The target is a YqiA/YcfP family alpha/beta fold hydrolase from Bacteroidales.

Target sequence: MKKILFLHGFFATGSCPMARALKEAFEGTAVVQTPDLPLHPKEALKEIRSIIDREQPGLLLGNSCGSFLAQMLAPVVGIPALLGNPYFMMTEFLKERIG

Starting minibinder sequence: QVLRLQRENREEIAEALSRGEIARLTETLENGRPLYVEVMRIASPGGPGIMMMIGPEHDEELEEYAEAFRRVLEAQAAAEAAEEEEEEEEQ

The two are predicted to dock like this:
């Protein structure tokens, strides 16, 4: 069974609604780990790298600010990632173009 | 880096998404390793939401996981919209 590591956003925790929904959505398909991450990005990155080394997940998930962390780490650690709304700074650009 | 690739191709990404298509990008990182990126639109009441897939190559095995993640993201957006509606009714 595949191991998945979910990286929550700034105002969430490892037990936020999205984390619980992910564990439910992947039940029977994959084990989803949803650790609480430090608020400070540098501390969060160190914790995430430690978890990756220990658990060796095959897929990273990120949402919002967690997406930034995932996109920074995925190419470095060689693990694929799925990112929710990682491009929020371009929200107005995309709304104008595709509504 | 992934951020640079996104910024440099933002018009191409927007055009593909406006057609209901997936934007697919490839790049060679400075260390010579490949980078594959997909960008796709997800339903969001407040405007366009997006989901990205990144990895060393196109991986069809991940399509099932991407669909499950999309559903969670869309459910989250719908729940947030419902909470905003409740707040407006109280006012």
């Amino acid at each position: 069974m595949k191991k998945i590591l979910f990286l929550h956003g700034f105002f969430a925790t490892g037990s936020c609604p999205m984390a619980r929904a992910l564990k439910e959505a992947f039940e029977g398909t994959a084990v989803v780990q949803t650790p609480d991450l430090p608020l400070h990005p540098k501390e969060a990155l160190k914790e995430i790298r430690s978890i990756i080394d220990r658990e060796q997940p095959g897929l990273l998930l990120g949402n919002s600010c967690g997406s930034f962390l995932a996109q920074m780490l995925a190419p470095v650690v060689g693990i694929p990632a799925l990112l929710g709304n990682p491009y929020f700074m371009m929200t107005e650009f995309l709304k104008e173009r595709i509504g | 880096q992934v951020l640079r690739l996104q910024r440099e191709n933002r018009e191409e990404i927007a055009e593909a998404l406006s057609r209901g298509e997936i934007a697919r990008l490839t790049e060679t990182l400075e260390n010579g390793r490949p980078l594959y990126v997909e960008v796709m639109r997800i339903a969001s009441p407040g405007g366009p939401g997006i989901m990205m897939m990144i990895g060393p190559e196109h991986d069809e095995e991940l399509e099932e996981y991407a669909e499950a993640f999309r559903r969670v993201l869309e459910a989250q957006a719908a729940a947030e919209a419902a909470e905003e509606e409740e707040e407006e009714e109280e006012q």

All structures and outcomes here were computed, not measured, with each effect judged by comparing the scores of predicted interfaces.

Ile54→Gly + Leu62→Val underperformed the starting design by a wide margin in silico. Ile54, on the binder's third strand, had packed against target Gln71, Ala74, Ala81 and Leu83, whereas glycine kept only the backbone hydrogen bond to Ala81. In the second helix, Val62 still reached target Pro80 but lost Leu59. Both swaps removed nonpolar surface, which probably explained the drop, and the starting design remained the parent, the best design so far and the base for the next mutant.

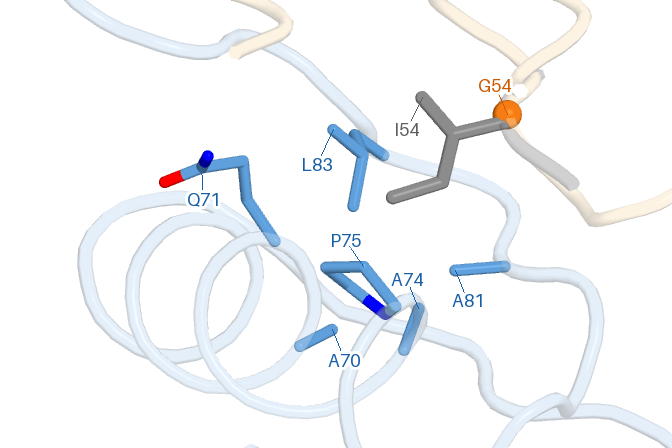
Ile54→Gly beside target Gln71, Ala74, Ala81 and Leu83, with the old side chain gray, the new residue orange and the target's residues blue. In every panel, a dashed line is a polar contact in that particular model; some don't hold up in repeat predictions, and the text doesn't count them.

Gln6→Met + Leu17→Asn was predicted to bind more weakly than the parent. The binder's loop residue Gln6 had hydrogen-bonded to target Gln71 and rested on Tyr87, and methionine exchanged both for a contact with target Met89. In the first helix, the polar Asn17 did not maintain leucine's contact with target Ile98, which binder Arg41 and Pro48 also lost. Either swap could have been responsible.

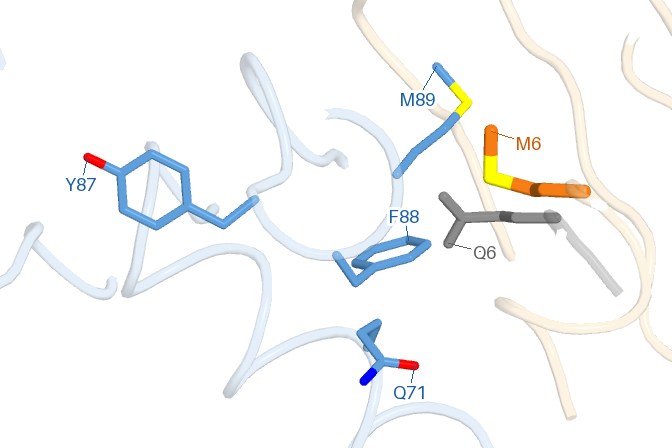
Gln6→Met with target Gln71, Tyr87 and Met89.

Arg10→Leu outperformed the parent in silico and was carried forward. This first-helix position had touched target Met90 and Phe93, and as leucine it lay against Met89 and Phe93. A nonpolar side chain probably suited these methionine and aromatic neighbours better than a charged one. Elsewhere, binder Ile50 gained target Met89 and Met90 and binder Leu35 gained Pro75, although some packing on target Ala74 and Ile98 was lost.

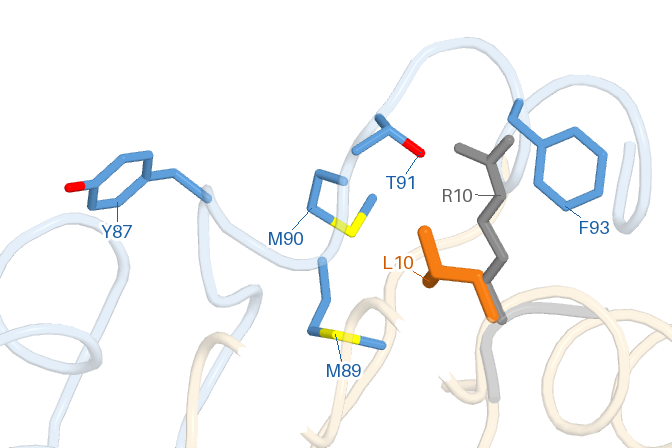
Arg10→Leu near target Met89, Met90 and Phe93.

Met53→Tyr was inferior by the score to the new Leu10 parent. On the third strand, tyrosine kept methionine's contact with target Leu82 and added Pro80. Along the same strand, however, binder Ile50 lost target Met89 and binder Met52 lost Phe88. The rigid ring may have fitted less easily than flexible methionine, disturbing its neighbours despite the added contact.

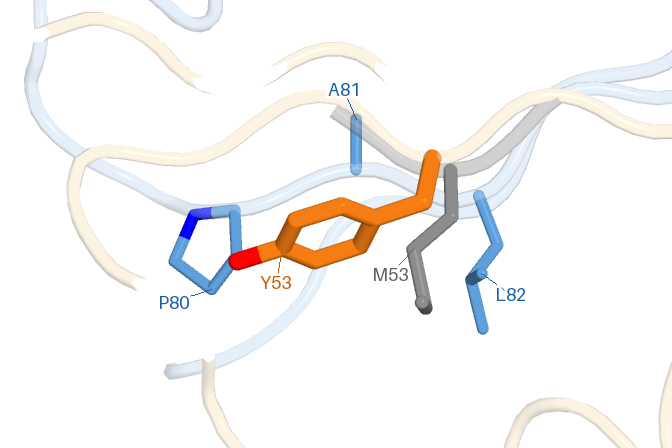
Met53→Tyr alongside target Pro80, Ala81 and Leu82.

Ala14→Ile + Pro56→Ser was expected to hurt. In the first helix, Ile14 extended beyond alanine's contact with target Arg97 to reach Phe93 and Leu94, but nearby binder Leu17 came away from target Ile98. In the loop after the third strand, Ser56 gave up proline's packing against target Pro80. Crowding at the helix and a loosened loop were both plausible causes, which this mutant could not separate.

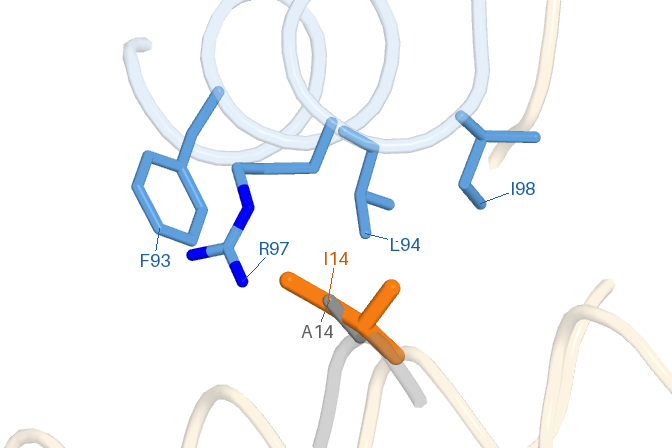
Ala14→Ile with target Phe93, Leu94, Arg97 and Ile98.

For Gly49→Met + Met52→Ser, the prediction was weaker binding. Both swaps lay on the third strand. Met52 had spread across target Leu83, Pro86, Phe88 and Met89, while serine retained only the packing and backbone hydrogen bond with Leu83. Met49 offered little in return, merely grazing target Asn85. The loss of nonpolar coverage at position 52 seemed the likelier cause, though it was not tested alone.

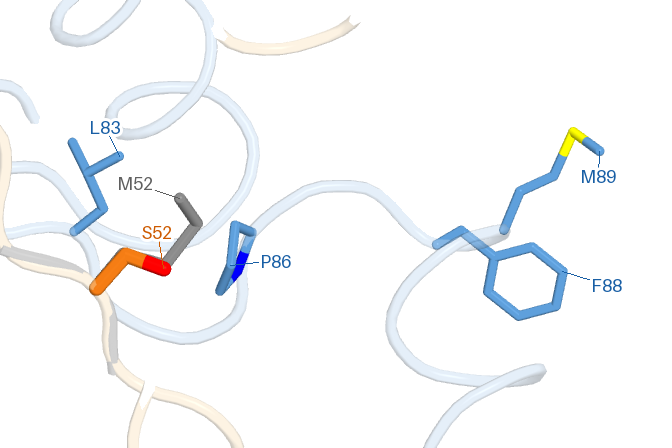
Met52→Ser with target Leu83, Pro86, Phe88 and Met89.

Tyr65→Leu underperformed the parent in silico. From the second helix, tyrosine had spanned target Lys2, Ile4, Phe26, Thr29 and Leu59, and leucine fell short of Ile4 and Thr29. Being hydrophobic was apparently not enough here, since this broad patch, part polar and part nonpolar, seemed to favor the reach of a hydroxyl-tipped ring.

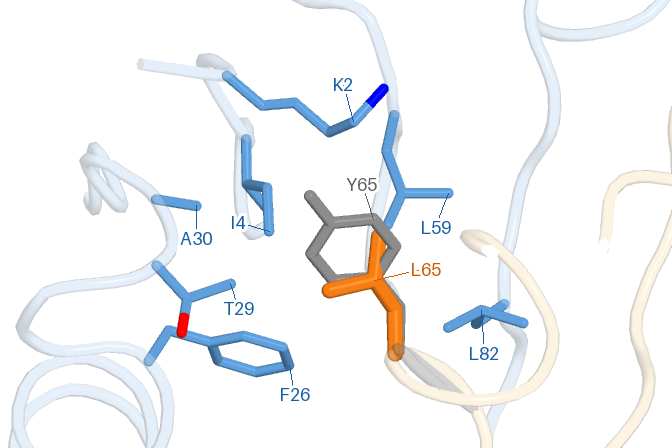
Tyr65→Leu among target Lys2, Ile4, Phe26, Thr29 and Leu59.

Leu10→Ala + Ser44→Arg was inferior by the score. Ala10 still met target Phe93 but traded Met89 for Met90, and binder Ile50 lost both of those methionines. In a binder loop, Arg44 just brushed target Asn85, where serine had had no lasting partner. Alanine was probably too small to fill the nonpolar site, although the paired swap left that an inference.

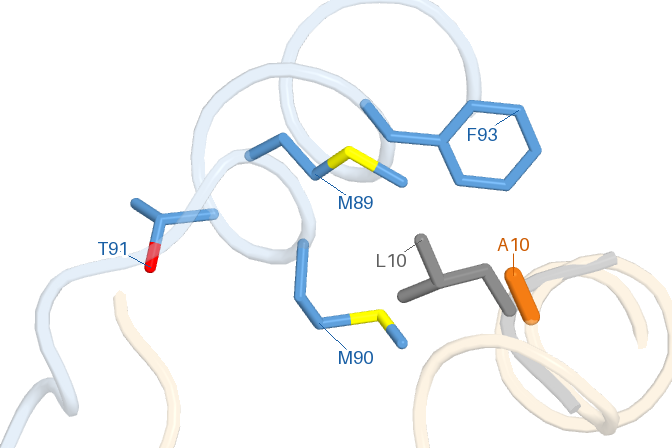
Leu10→Ala near target Met89, Met90 and Phe93.

Ile54→Trp was predicted to bind far more weakly. Tryptophan touched the same target residues as the parent's isoleucine, Gln71, Pro75, Ala81 and Leu83, and kept the backbone hydrogen bond to Ala81, so its own contacts did not explain the fall. Elsewhere, binder Leu35 lost target Pro75 and binder Tyr65 lost Ile4, hinting that the bulky indole strained the surrounding fit.

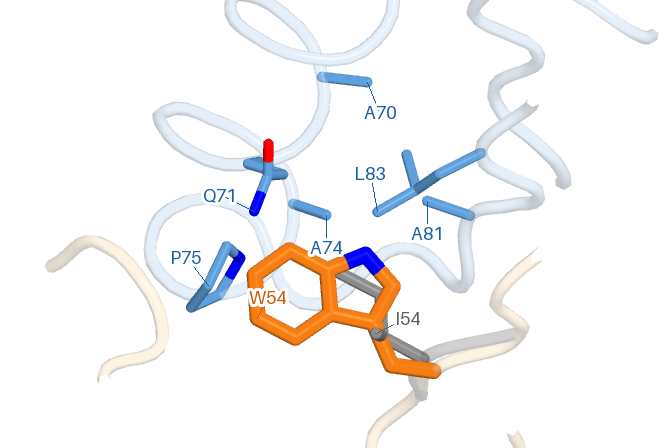
Ile54→Trp beside target Gln71, Pro75, Ala81 and Leu83.

Ile50→Val + Ile54→Val underperformed in silico. Each swap removed just one carbon from a third-strand side chain, and the hydrogen bonds to target Asn85 and Ala81 survived. Yet Val50 lost its packing against target Pro86, Met89 and Met90, and Val54 no longer packed against target Gln71, Pro75, Ala81 or Leu83. This suggested that backbone pairing needed the support of side chains long enough to reach the target.

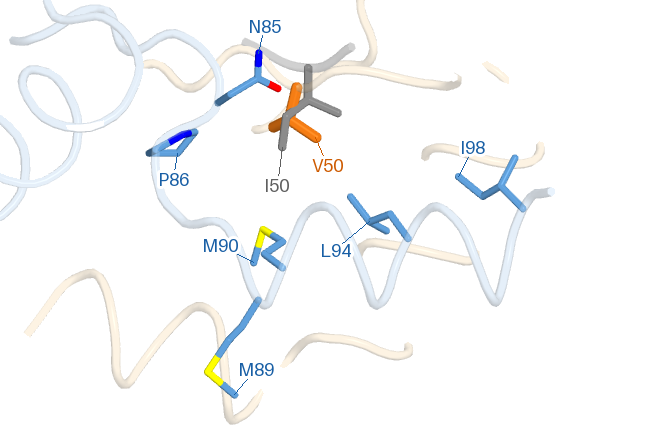
Ile50→Val with target Asn85, Pro86, Met89 and Met90.

Leu10→Phe + Ser18→Thr scored about level with the parent and was not adopted. Phe10 held target Met89 and Phe93 and added Met90, but binder Ile50 lost both methionines, so gain and loss may have cancelled. Further along the first helix, Thr18 was as marginal as serine, only skimming target Ile98. Position 10 appeared to tolerate a larger nonpolar residue.

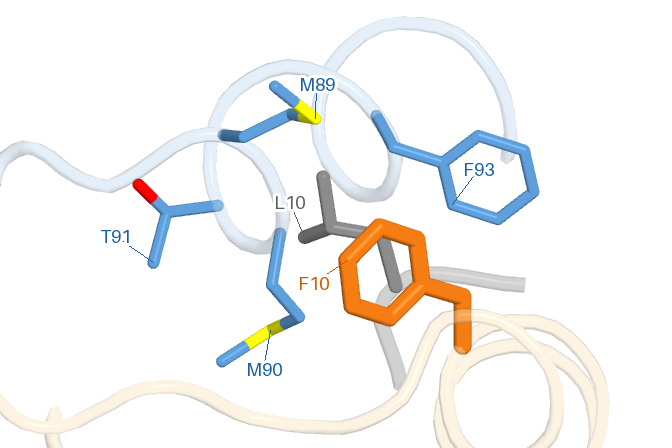
Leu10→Phe near target Met89, Met90 and Phe93.

Ile54→Lys + Leu62→Glu was expected to hurt severely. Lys54 lost all of isoleucine's packing and its backbone bond to target Ala81, while Glu62 left target Leu59 and Leu82 for Pro80. The binder shifted and its strand paired differently, with Gly49 and Met51 now bonding to target Asn85 and Leu83. The first helix also lost contacts with target Phe93, Arg97 and Ile98. The cost of burying charges on a largely nonpolar surface probably drove the rearrangement.

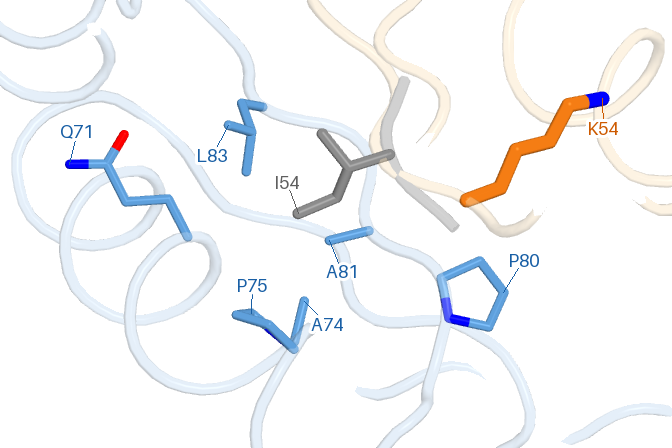
Ile54→Lys with target Gln71, Pro75, Pro80, Ala81 and Leu83.

Leu17→Phe + Arg41→Leu came out inferior by the score. Phe17 kept target Ile98 and added Leu94. On the second strand, Leu41 packed against Ile98 but could not replace arginine's hydrogen bond to that residue's backbone. Binder Pro48 meanwhile lost target Ile98 and Gly99, so the new side chains may simply have displaced existing contacts.

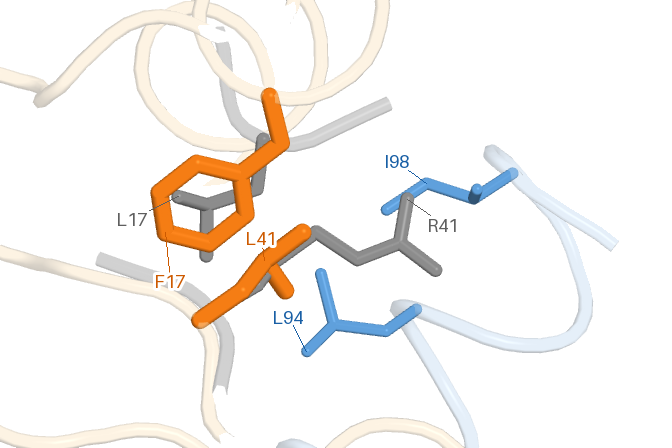
Leu17→Phe + Arg41→Leu beside target Leu94 and Ile98.

Ser18→Arg + Ser44→Arg was predicted to bind more tightly, and both swaps joined Leu10 in the parent. Arg44 formed a hydrogen bond to target Asn85 that serine had not made, while Arg18 only brushed target Arg97. That bond was the most visible gain, but binder Ile50 lost one of its own bonds to Asn85, and binder Arg41 lost its bond to target Ile98. Arg44 had also appeared in the underperforming Ala10 mutant, without the new bond, so neither arginine could be credited alone.

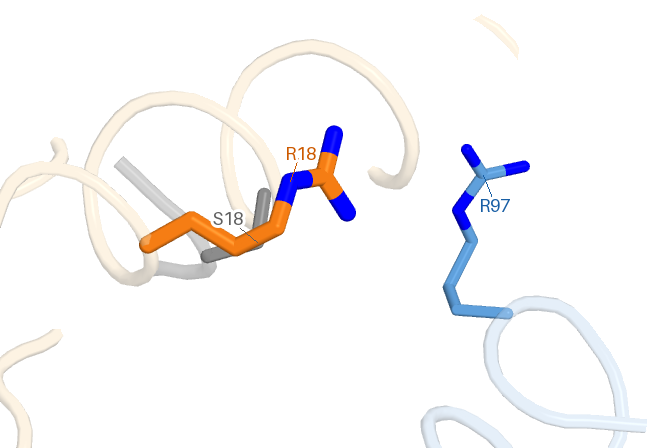
Ser18→Arg next to target Arg97.

Met53→Pro + Gln76→Ala greatly underperformed this new parent in silico. Pro53 still touched target Leu82, but Ala76, in the second helix, lost glutamine's packing against target Pro17 and scarcely reached Met18. The binder moved, and its first helix lost target Phe93 and the salt bridge from binder Glu11 to Arg97. Proline has a constrained backbone and no amide hydrogen, making a distorted third strand a likely contributor.

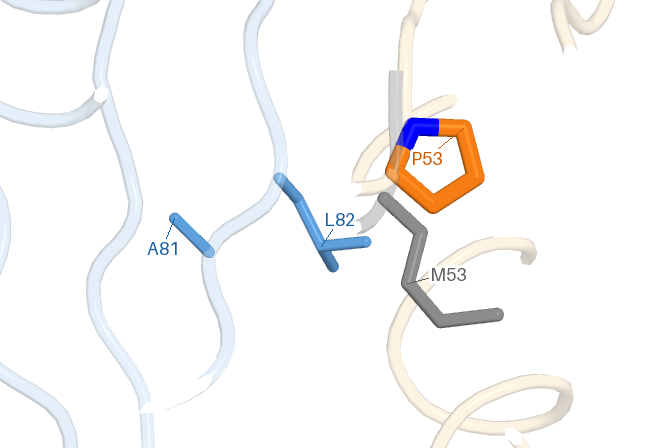
Met53→Pro alongside target Ala81 and Leu82.

With Ile50→Val + Ala66→Asn, binding was predicted to weaken. Val50 kept its backbone pairing with target Asn85 but lost Pro86, as in the earlier valine mutant. In the second helix, Ala66 had sat against target Leu82, which the larger, polar asparagine hardly touched. Each swap thus removed a nonpolar contact, and either might have mattered.

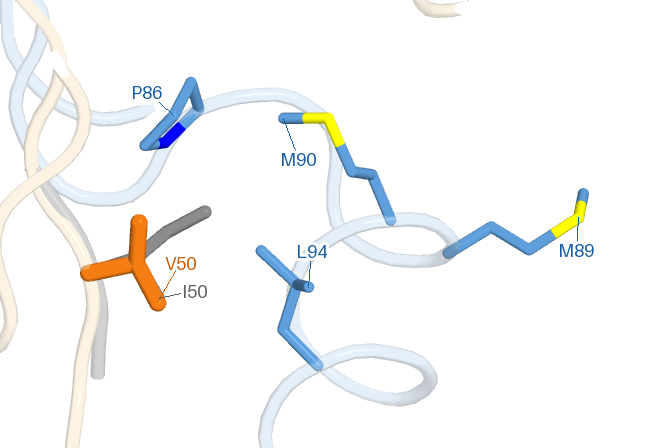
Ile50→Val with target Pro86, Met89 and Met90.

Met51→Val was inferior to the parent by the score. Methionine had reached from the third strand to target Leu82, whereas valine made only a glancing contact with Leu83. Binder Leu35 and Ile54 also lost target Pro75. Valine generally suits strands, but methionine's length seemed to count for more here.

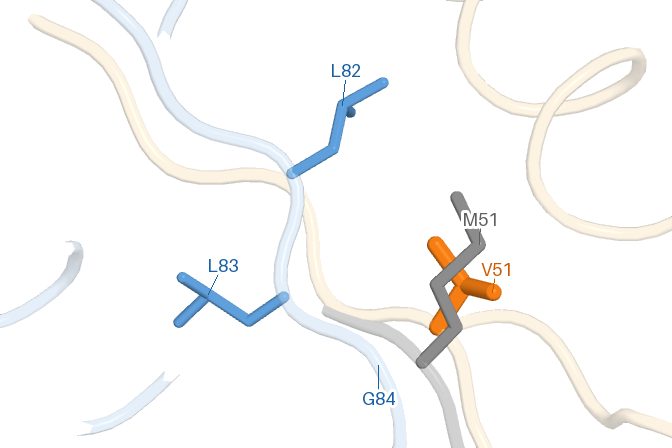
Met51→Val alongside target Leu82, Leu83 and Gly84.

Leu35→Arg + Phe69→Met was expected to hurt. On the second strand, Arg35 retained little of leucine's contact with target Pro75, and binder Leu29 and Ile54 lost that proline too. In the second helix, Met69 kept target Leu61 and Leu82 but missed Leu22 and Gly84, which the phenyl ring had covered. Both the added charge and the slimmer side chain plausibly loosened the packing.

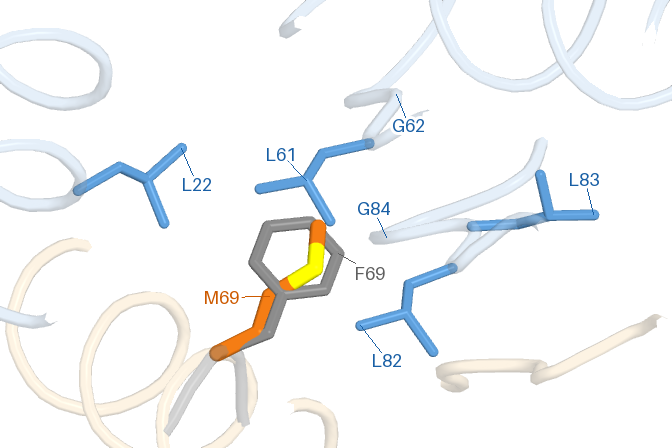
Phe69→Met among target Leu22, Leu61, Leu82 and Gly84.

Leu3→Val + Ala68→Pro underperformed the parent in silico. In the binder's N-terminal loop, Val3 kept the backbone hydrogen bond to target Gln71 and added packing against it, while Pro68 touched target Phe26 as alanine had. These local contacts did not explain the result. Proline may have strained the second helix, and binder Leu35 and Ile54 again lost target Pro75.

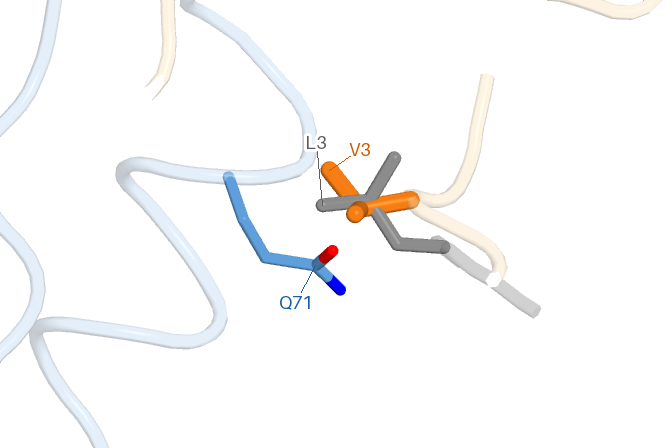
Leu3→Val next to target Gln71.

The best design overall carried Arg10→Leu + Ser18→Arg + Ser44→Arg. It was predicted to bind far more tightly than the starting design, and its interface was modelled with confidence.

Final sequence: QVLRLQRENLEEIAEALRRGEIARLTETLENGRPLYVEVMRIARPGGPGIMMMIGPEHDEELEEYAEAFRRVLEAQAAAEAAEEEEEEEEQ

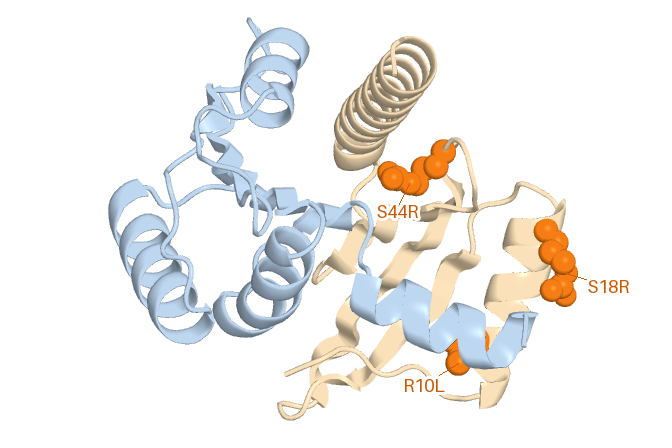
The final complex, with the target pale blue, the binder pale orange and the side chains that differ from the start as orange spheres.

The predictions favored a binder whose third strand paired with the target's backbone at Ala81, Leu83 and Asn85 and supported that pairing with well-sized nonpolar side chains: isoleucine at 50 and 54, and methionine at 51, 52 and 53. Position 54 looked especially demanding, since every mutant that changed it fell behind, though only tryptophan was tested alone. Nearby, binder Leu29 and Leu35 covered target Pro75. In the second helix, the preferred set was aromatic Tyr65 and Phe69, nonpolar Leu62 and small Ala66, facing the target surface around Leu22, Phe26, Leu59 and Leu82.

In the first helix, the predictions favored a sizeable nonpolar residue at position 10 against target Phe93, with leucine sufficient. Polar side chains had a place where they found partners, as binder Glu11 did with target Arg97 and binder Arg44 with target Asn85, although Arg44 was favored only together with Arg18. The changes to avoid, several inferred from paired swaps, were charges at binder positions 35, 54 and 62, shortened side chains on the pairing strand or at 65 and 69, bulky rings at 53 and 54, and proline within the third strand or second helix.